# Edits to a minibinder against succinate dehydrogenase

The target was succinate dehydrogenase from Paracoccaceae.

Target sequence: MKSILISGFVFLLFAGCETSNILVEQTSREVAKGVVNSAVQQQFPGVNAAPYTNCIIDNSSSDELFRLAQSALDRTNDAAVSLVLEIASRPATSQCLAQNALGSILG

Starting binder sequence: NYLKIVKKIFEYFAELGDPSAHERYFVLEAKYGKGKKEKSDKELKKEIISDVSDYIVSYQEKHPNISVLELIAEFFKLPN

The predicted pose of the binder on its target:
Amino acid sequence: MKSILISGFVFLLFAGCETSNILVEQTSREVAKGVVNSAVQQQFPGVNAAPYTNCIIDNSSSDELFRLAQSALDRTNDAAVSLVLEIASRPATSQCLAQNALGSILG
Amino acid sequence: NYLKIVKKIFEYFAELGDPSAHERYFVLEAKYGKGKKEKSDKELKKEIISDVSDYIVSYQEKHPNISVLELIAEFFKLPN
Repeated sequence: MKSILISGFVFLLFAGCETSNILVEQTSREVAKGVVNSAVQQQFPGVNAAPYTNCIIDNSSSDELFRLAQSALDRTNDAAVSLVLEIASRPATSQCLAQNALGSILG
Repeated sequence: NYLKIVKKIFEYFAELGDPSAHERYFVLEAKYGKGKKEKSDKELKKEIISDVSDYIVSYQEKHPNISVLELIAEFFKLPN
């Protein structure tokens, strides 16, 4: 009984650590999606924001996703908008945004 | 039909002050204009999107004060 409990306890600690890293990244990505989606919806009212949100999220680093998620918790909209605009201005992000917009406009 | 919409996009860039915008449109019209029968509509759309997207990214790189999101928002105001 005691030996099984000790081995199981150590195993749970390792599994929790790895799962926690994955959950933190997934949670940050989901919260960051909400922040970015809100910014995109303000810019493109009446348009499906999802493709443009994905362009920005897909070109964000893990640190940037975490910073976007923190901005939602701190309710610091100016910092979030500034970071979104910075990411959006990168060549890869700009290409993604332009391609999706043109695809929608051209039908 | 695609080229009518693309023409309006390049007219917008000309209004922003890019003197090459009309020339870029003429090149696009010559490349994708009438008389081309060898491409499907889907393939043609993709090629036009790629060429226009390349221009937009190049323009934004030359004019870092302009937000890409603002440029795209103006495209959604163009008539269908």

All structures, and all verdicts on whether binding rose, fell or held, were computed rather than measured.

## Binder helices 3 and 4

K46Q removed a positive charge from binder helix 3, where Lys46 had no stable contact with the target. Binding-wise, the variant was predicted to be unchanged from the starting design, which served as the reference. Gln46 made no lasting contact either, so the edit probably mattered little to the interface.

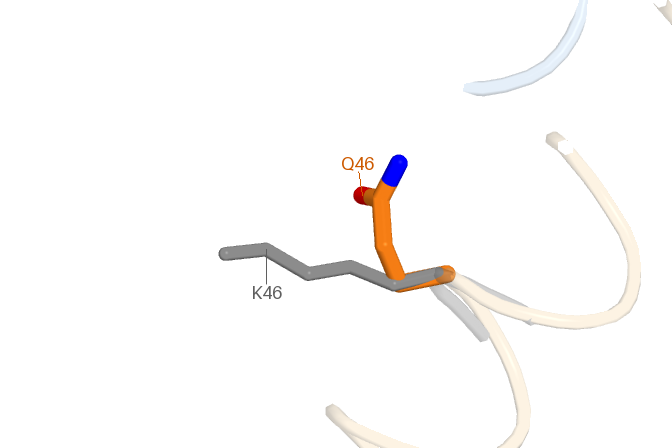
The site of K46Q, with no target residue near enough to draw; close-ups show the old side chain in gray, the new one in orange and target residues in blue. The close-ups each come from a single predicted structure, whose polar contacts are dashed; the description keeps to bonds found in a majority of the models.

D54T replaced a helix 3 aspartate that hydrogen-bonded to the target's Gln95. Its predicted effect was to leave affinity where it stood. Thr54 only grazed Gln95, while the binder's Ser53 settled against the target's Ala98 and Gln99. Either the hydrogen bond was worth little or the new packing offset its loss.

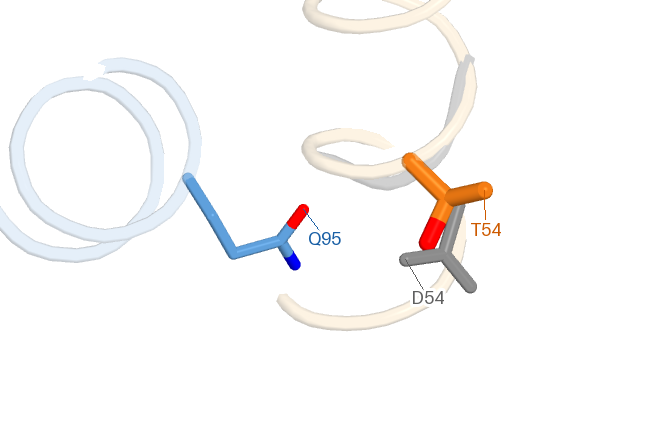
D54T beside the target's Gln95.

V68Q put a polar side chain on helix 4, where Val68 rested against the target's Ser94 and Leu97. It rendered the binder neither more nor less potent in the prediction. Gln68 lost Leu97 but stayed against Ser94 and hydrogen-bonded to its backbone, plausibly an even trade. The binder's Ile72 also exchanged the target's Ala101 for Ala98.

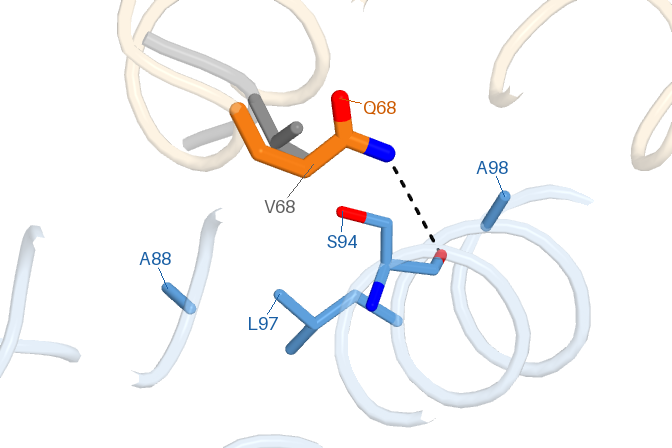
V68Q with target residues Ala88, Ser94, Leu97 and Ala98.

D54A cut Asp54, the hydrogen-bonding partner of the target's Gln95, back to a methyl group. In terms of computed binding, the variant matched the reference. Ala54 had no persistent target contact, and the binder's Ser53 again met the target's Ala98. The hydrogen bond appeared dispensable, perhaps because water can satisfy such polar groups about as well.

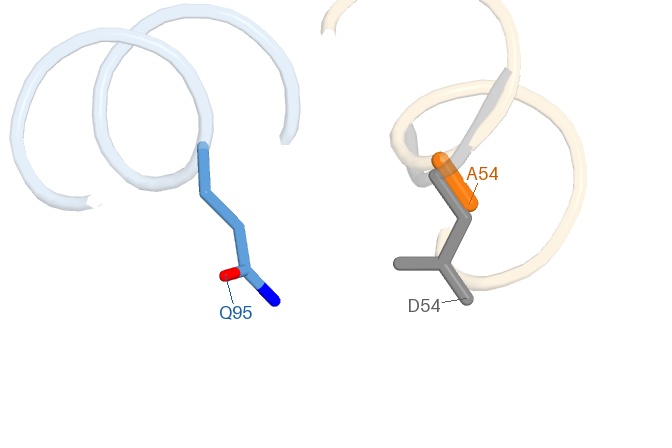
D54A near the target's Gln95.

I72V shortened a helix 4 side chain lying against the target's Phe44, Leu97 and Ala101. The edit kept predicted affinity unchanged. Val72 retained Phe44 and Ala101 but not Leu97. Elsewhere, the binder's Leu69 lost the target's Phe44, and its Phe76 reached the target's Ser104. The smaller branched side chain apparently preserved enough hydrophobic contact.

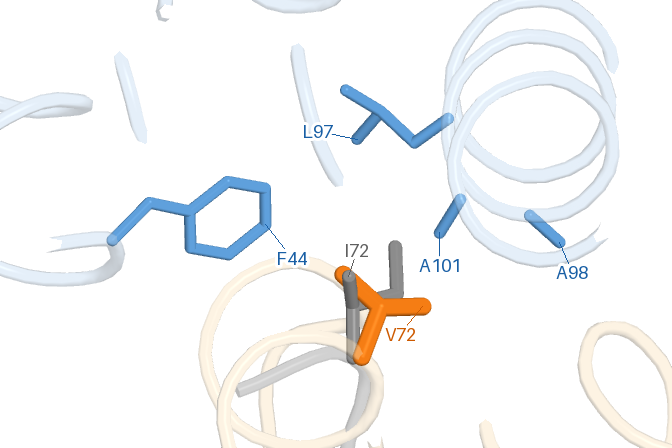
I72V among target residues Phe44, Leu97, Ala98 and Ala101.

## Binder helix 1 and the contacts at target Gln95 and Phe44

I5L moved the branch point of a helix 1 side chain that leaned on the target's Leu106. It left the binder about as potent as the reference in the model. Leu5 kept Leu106 and added the target's Ile105. With size and hydrophobicity conserved, the extra contact was presumably too minor to register.

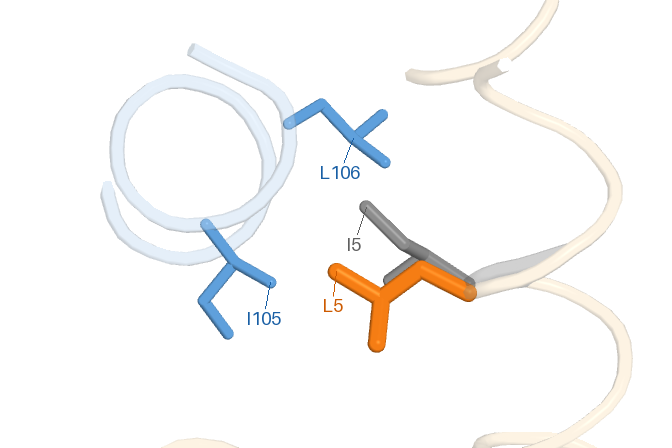
I5L with the target's Ile105 and Leu106.

D54L placed a hydrophobic residue where Asp54 hydrogen-bonded to the target's Gln95. Predicted binding was unchanged. Leu54 merely brushed Gln95, and the binder's Val68 gained contact with the target's Ala88. Threonine, alanine and leucine had now all been tolerated, suggesting that this position required neither a charge nor a hydrogen bond.

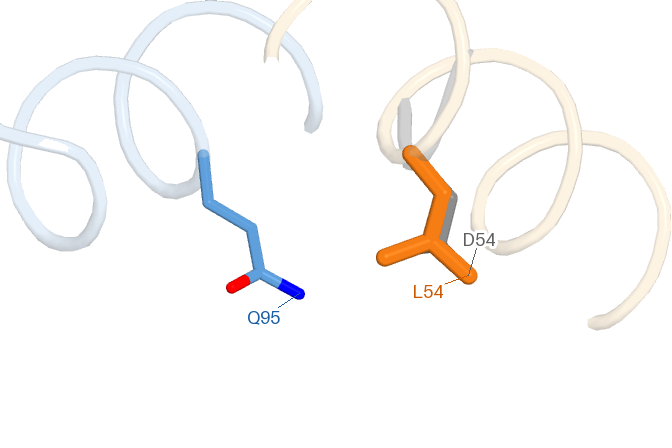
D54L next to the target's Gln95.

A73V enlarged a helix 4 alanine that contacted the target's Phe44. The computed effect on affinity was neutral. Val73 touched both Gln43 and Phe44 of the target. The binder's Ile72 traded the target's Leu97 for Tyr52, and its Phe76 traded the target's Val47 for Ser104. The added bulk seemed to redistribute packing without improving it.

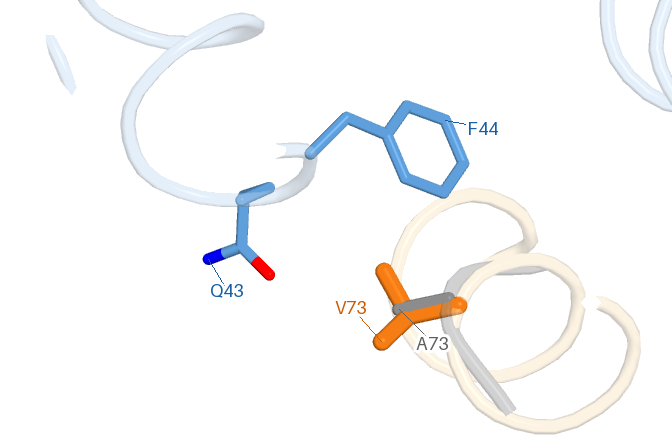
A73V with the target's Gln43 and Phe44.

V57Q introduced an amide on helix 3, where Val57 sat against the target's Pro91, Ser94 and Gln95. The binder was predicted to be no more and no less potent. Gln57 only skimmed Pro91 and Gln95, but the binder's Ser53 formed a hydrogen bond to Gln95, which may have compensated in this largely polar patch.

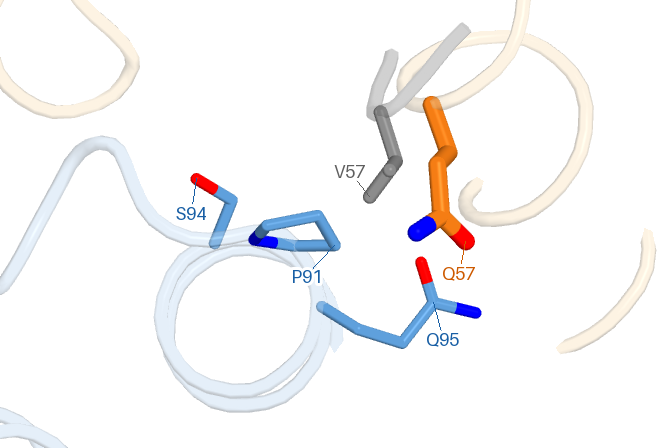
V57Q with target residues Pro91, Ser94 and Gln95.

## Around target Leu106

V6I lengthened a helix 1 valine that had marginal contact with the target's Leu106. For modelled binding, the variant was level with the reference. Ile6 made fuller contact with Leu106, but, as with I5L, extra hydrophobic contact from this helix was apparently insufficient to shift the result.

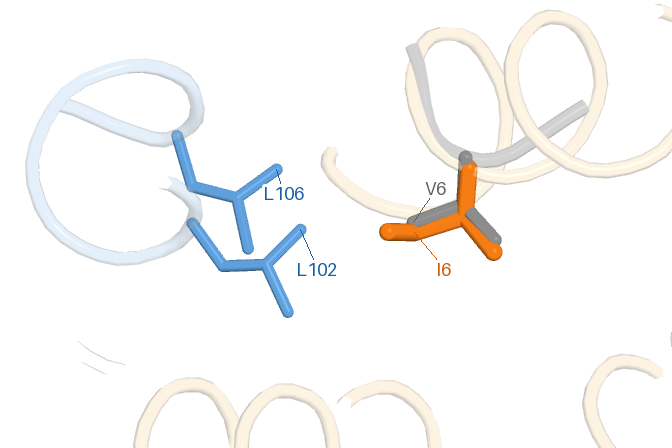
V6I with the target's Leu102 and Leu106.

K45A truncated a helix 3 lysine that lay along the target's Gly103 and Leu106 and hydrogen-bonded to the backbone of Gly103 and Gly107. The edit lowered predicted affinity. Ala45 held no stable target contact. The binder's Val6 gained the target's Leu106, while its Phe75 lost the target's Ile105. Lysine probably suited this site because its amine could meet backbone carbonyls exposed at the end of the target helix while its carbon chain covered nonpolar surface. Alanine could do neither.

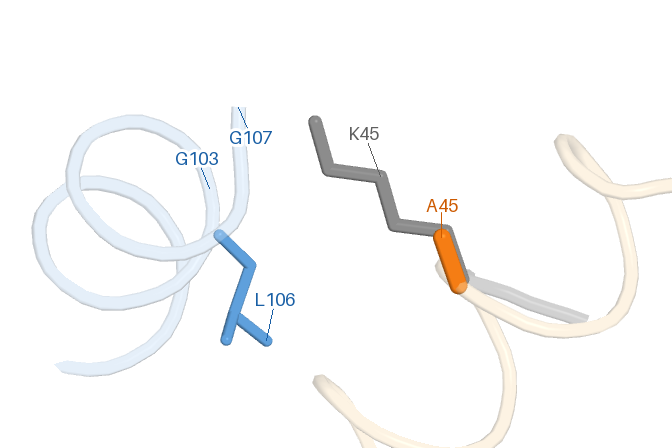
K45A with target residues Gly103, Leu106 and Gly107.

Y2M exchanged the helix 1 tyrosine resting on the target's Leu106 for methionine. It rendered the binder more potent in the prediction, and the variant became the new reference. Met2 contacted the same Leu106, so the contacts did not explain the gain. A flexible, nonpolar chain may have fitted the leucine better than a rigid ring bearing a hydroxyl.

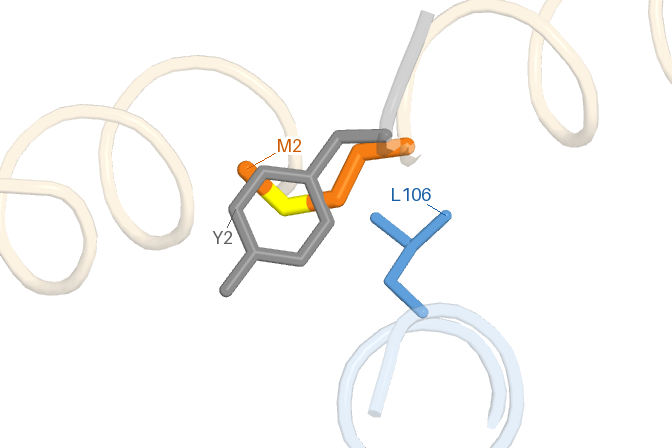
Y2M beside the target's Leu106.

## The hydrophobic surface from target Ala101 to Leu106

F76V, made on the Y2M reference, removed a helix 4 ring that spanned the target's Phe44, Val47, Ala101 and Ile105. Predicted binding was impaired. Val76 retained only Ile105, and the binder's Phe75 lost its own contact with that residue. Valine was probably too short to bridge these separate stretches of the target.

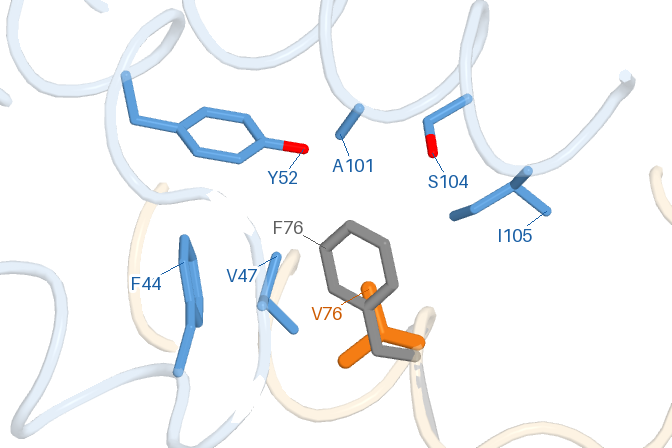
F76V among target residues Phe44, Val47, Tyr52, Ala101, Ser104 and Ile105.

I9L altered a helix 1 isoleucine that just reached the target's Leu102. The edit reduced computed affinity. Leu9 touched Leu102 just as lightly, but the binder's Phe76 lost the target's Ala101. The effect may therefore have been indirect, with the different branching disturbing how the binder's helices presented other side chains.

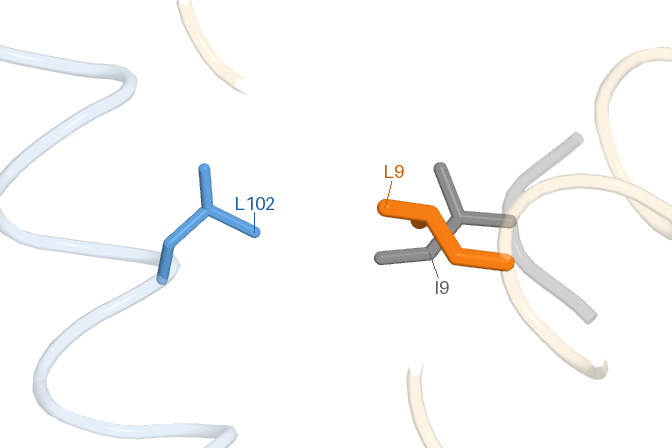
I9L near the target's Leu102.

V52F placed an aromatic ring on helix 3, where Val52 sat against the target's Leu102. It rendered the binder far less potent in the model. Phe52 still contacted Leu102, and the contacts alone did not account for so large a drop. One plausible reason was crowding, if a space suited to valine could not take a ring without strain.

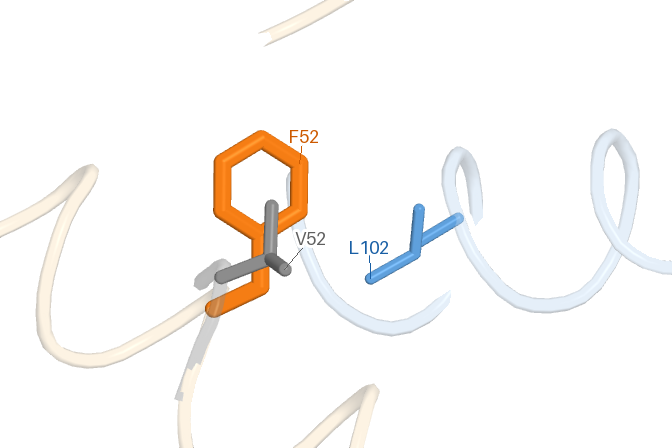
V52F against the target's Leu102.

F75L replaced a helix 4 phenylalanine that lay against the target's Ile105. Predicted binding improved, and this variant, carrying Y2M and F75L, became the reference. Leu75 had only a glancing contact with Ile105, but the binder's Ile56 gained the target's Leu102. The smaller residue may have let neighboring side chains seat more closely, outweighing its own reduced contact.

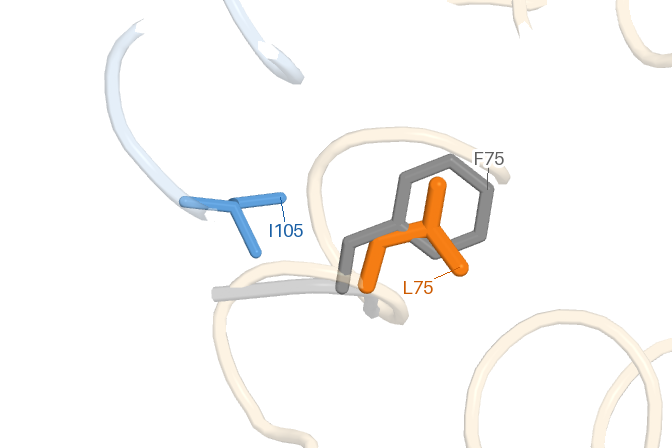
F75L beside the target's Ile105.

I48M put an unbranched side chain on helix 3, where Ile48 lightly brushed the target's Leu106. The edit kept expected affinity at the level of the new reference. Met48 had no lasting target contact. The binder's Lys45 lost its hydrogen bond to the backbone of the target's Gly103, and its Ile56 lost the target's Ala98. Neither loss appeared decisive.

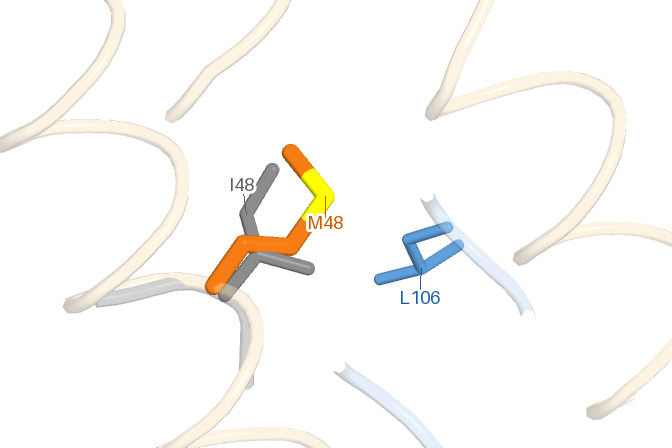
I48M near the target's Leu106.

I48W installed a large indole ring in place of the same isoleucine, at the fringe of the target's Leu106. The binder became less potent in the prediction. Trp48 still only grazed Leu106. The binder's Lys45, Ile49 and Ser53 gained packing with the target's Gly107, Gly103 and Ala98, respectively, while Lys45 lost its hydrogen bond to Gly103. That bond had also disappeared in the neutral I48M variant, so poorly accommodated bulk was the likelier cause.

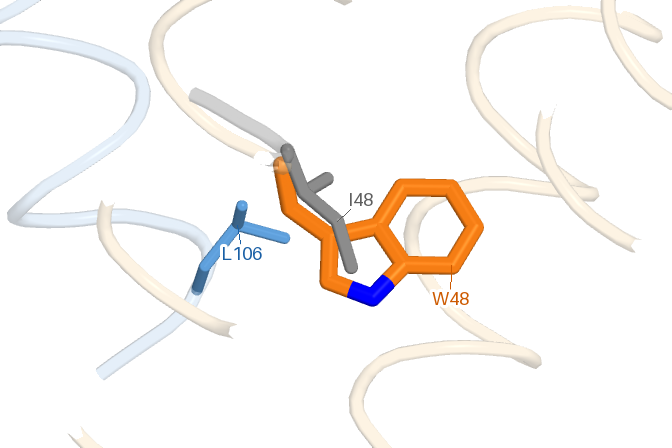
I48W near the target's Leu106.

F76W enlarged the binder's Phe76, which in this reference contacted the target's Phe44, Ala101 and Ile105. Modelled binding was impaired. Trp76 kept Ile105 and reached the target's Val47 and Ser104, but lost Phe44 and Ala101. Valine had lost those same partners, suggesting that phenylalanine had the size and shape to engage them where a smaller or larger residue did not.

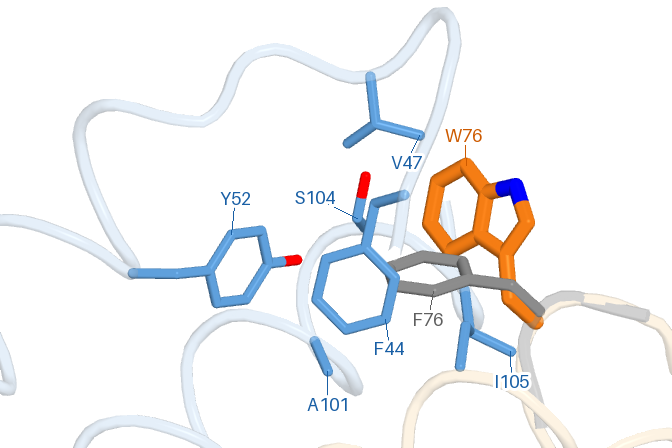
F76W among target residues Phe44, Val47, Tyr52, Ala101, Ser104 and Ile105.

## The interface as a whole

The best design carried only Y2M and F75L. It was predicted to bind far better than the starting design, and its interface was modelled with confidence.

Final binder sequence: NMLKIVKKIFEYFAELGDPSAHERYFVLEAKYGKGKKEKSDKELKKEIISDVSDYIVSYQEKHPNISVLELIAELFKLPN

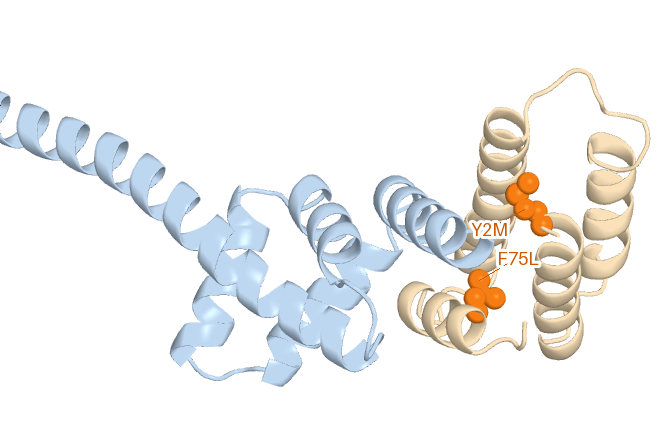
The final complex, with the target in pale blue, the binder in pale orange and the side chains that differ from the start as orange spheres.

The predictions favored a mostly hydrophobic binder face with closely matched side-chain sizes. On helix 4, they favored phenylalanine at position 76, bridging the target's Phe44, Ala101 and Ile105, and leucine over phenylalanine at 75. The binder's Leu69 and Ile72 also covered the target's Phe44 and Leu97; valine sufficed at 72, and 69 was not varied. At the target's Leu102, the predictions favored a compact valine at binder position 52, accompanied by the untested Ile49 and Ile56. Around the target's Leu106, they favored methionine over tyrosine at binder position 2 and a lysine at 45, able to reach the backbone at the target's Gly103 and Gly107.

Binder positions 54, 57 and 68, near the target's Ser94 and Gln95, tolerated changes in polarity, and positions 5, 6, 46 and 73 accepted modest substitutions without predicted benefit. The predictions argued against truncating the binder's Lys45, shrinking or enlarging its Phe76, replacing its Ile9 with leucine, and placing a bulky ring at position 48 or, above all, at 52.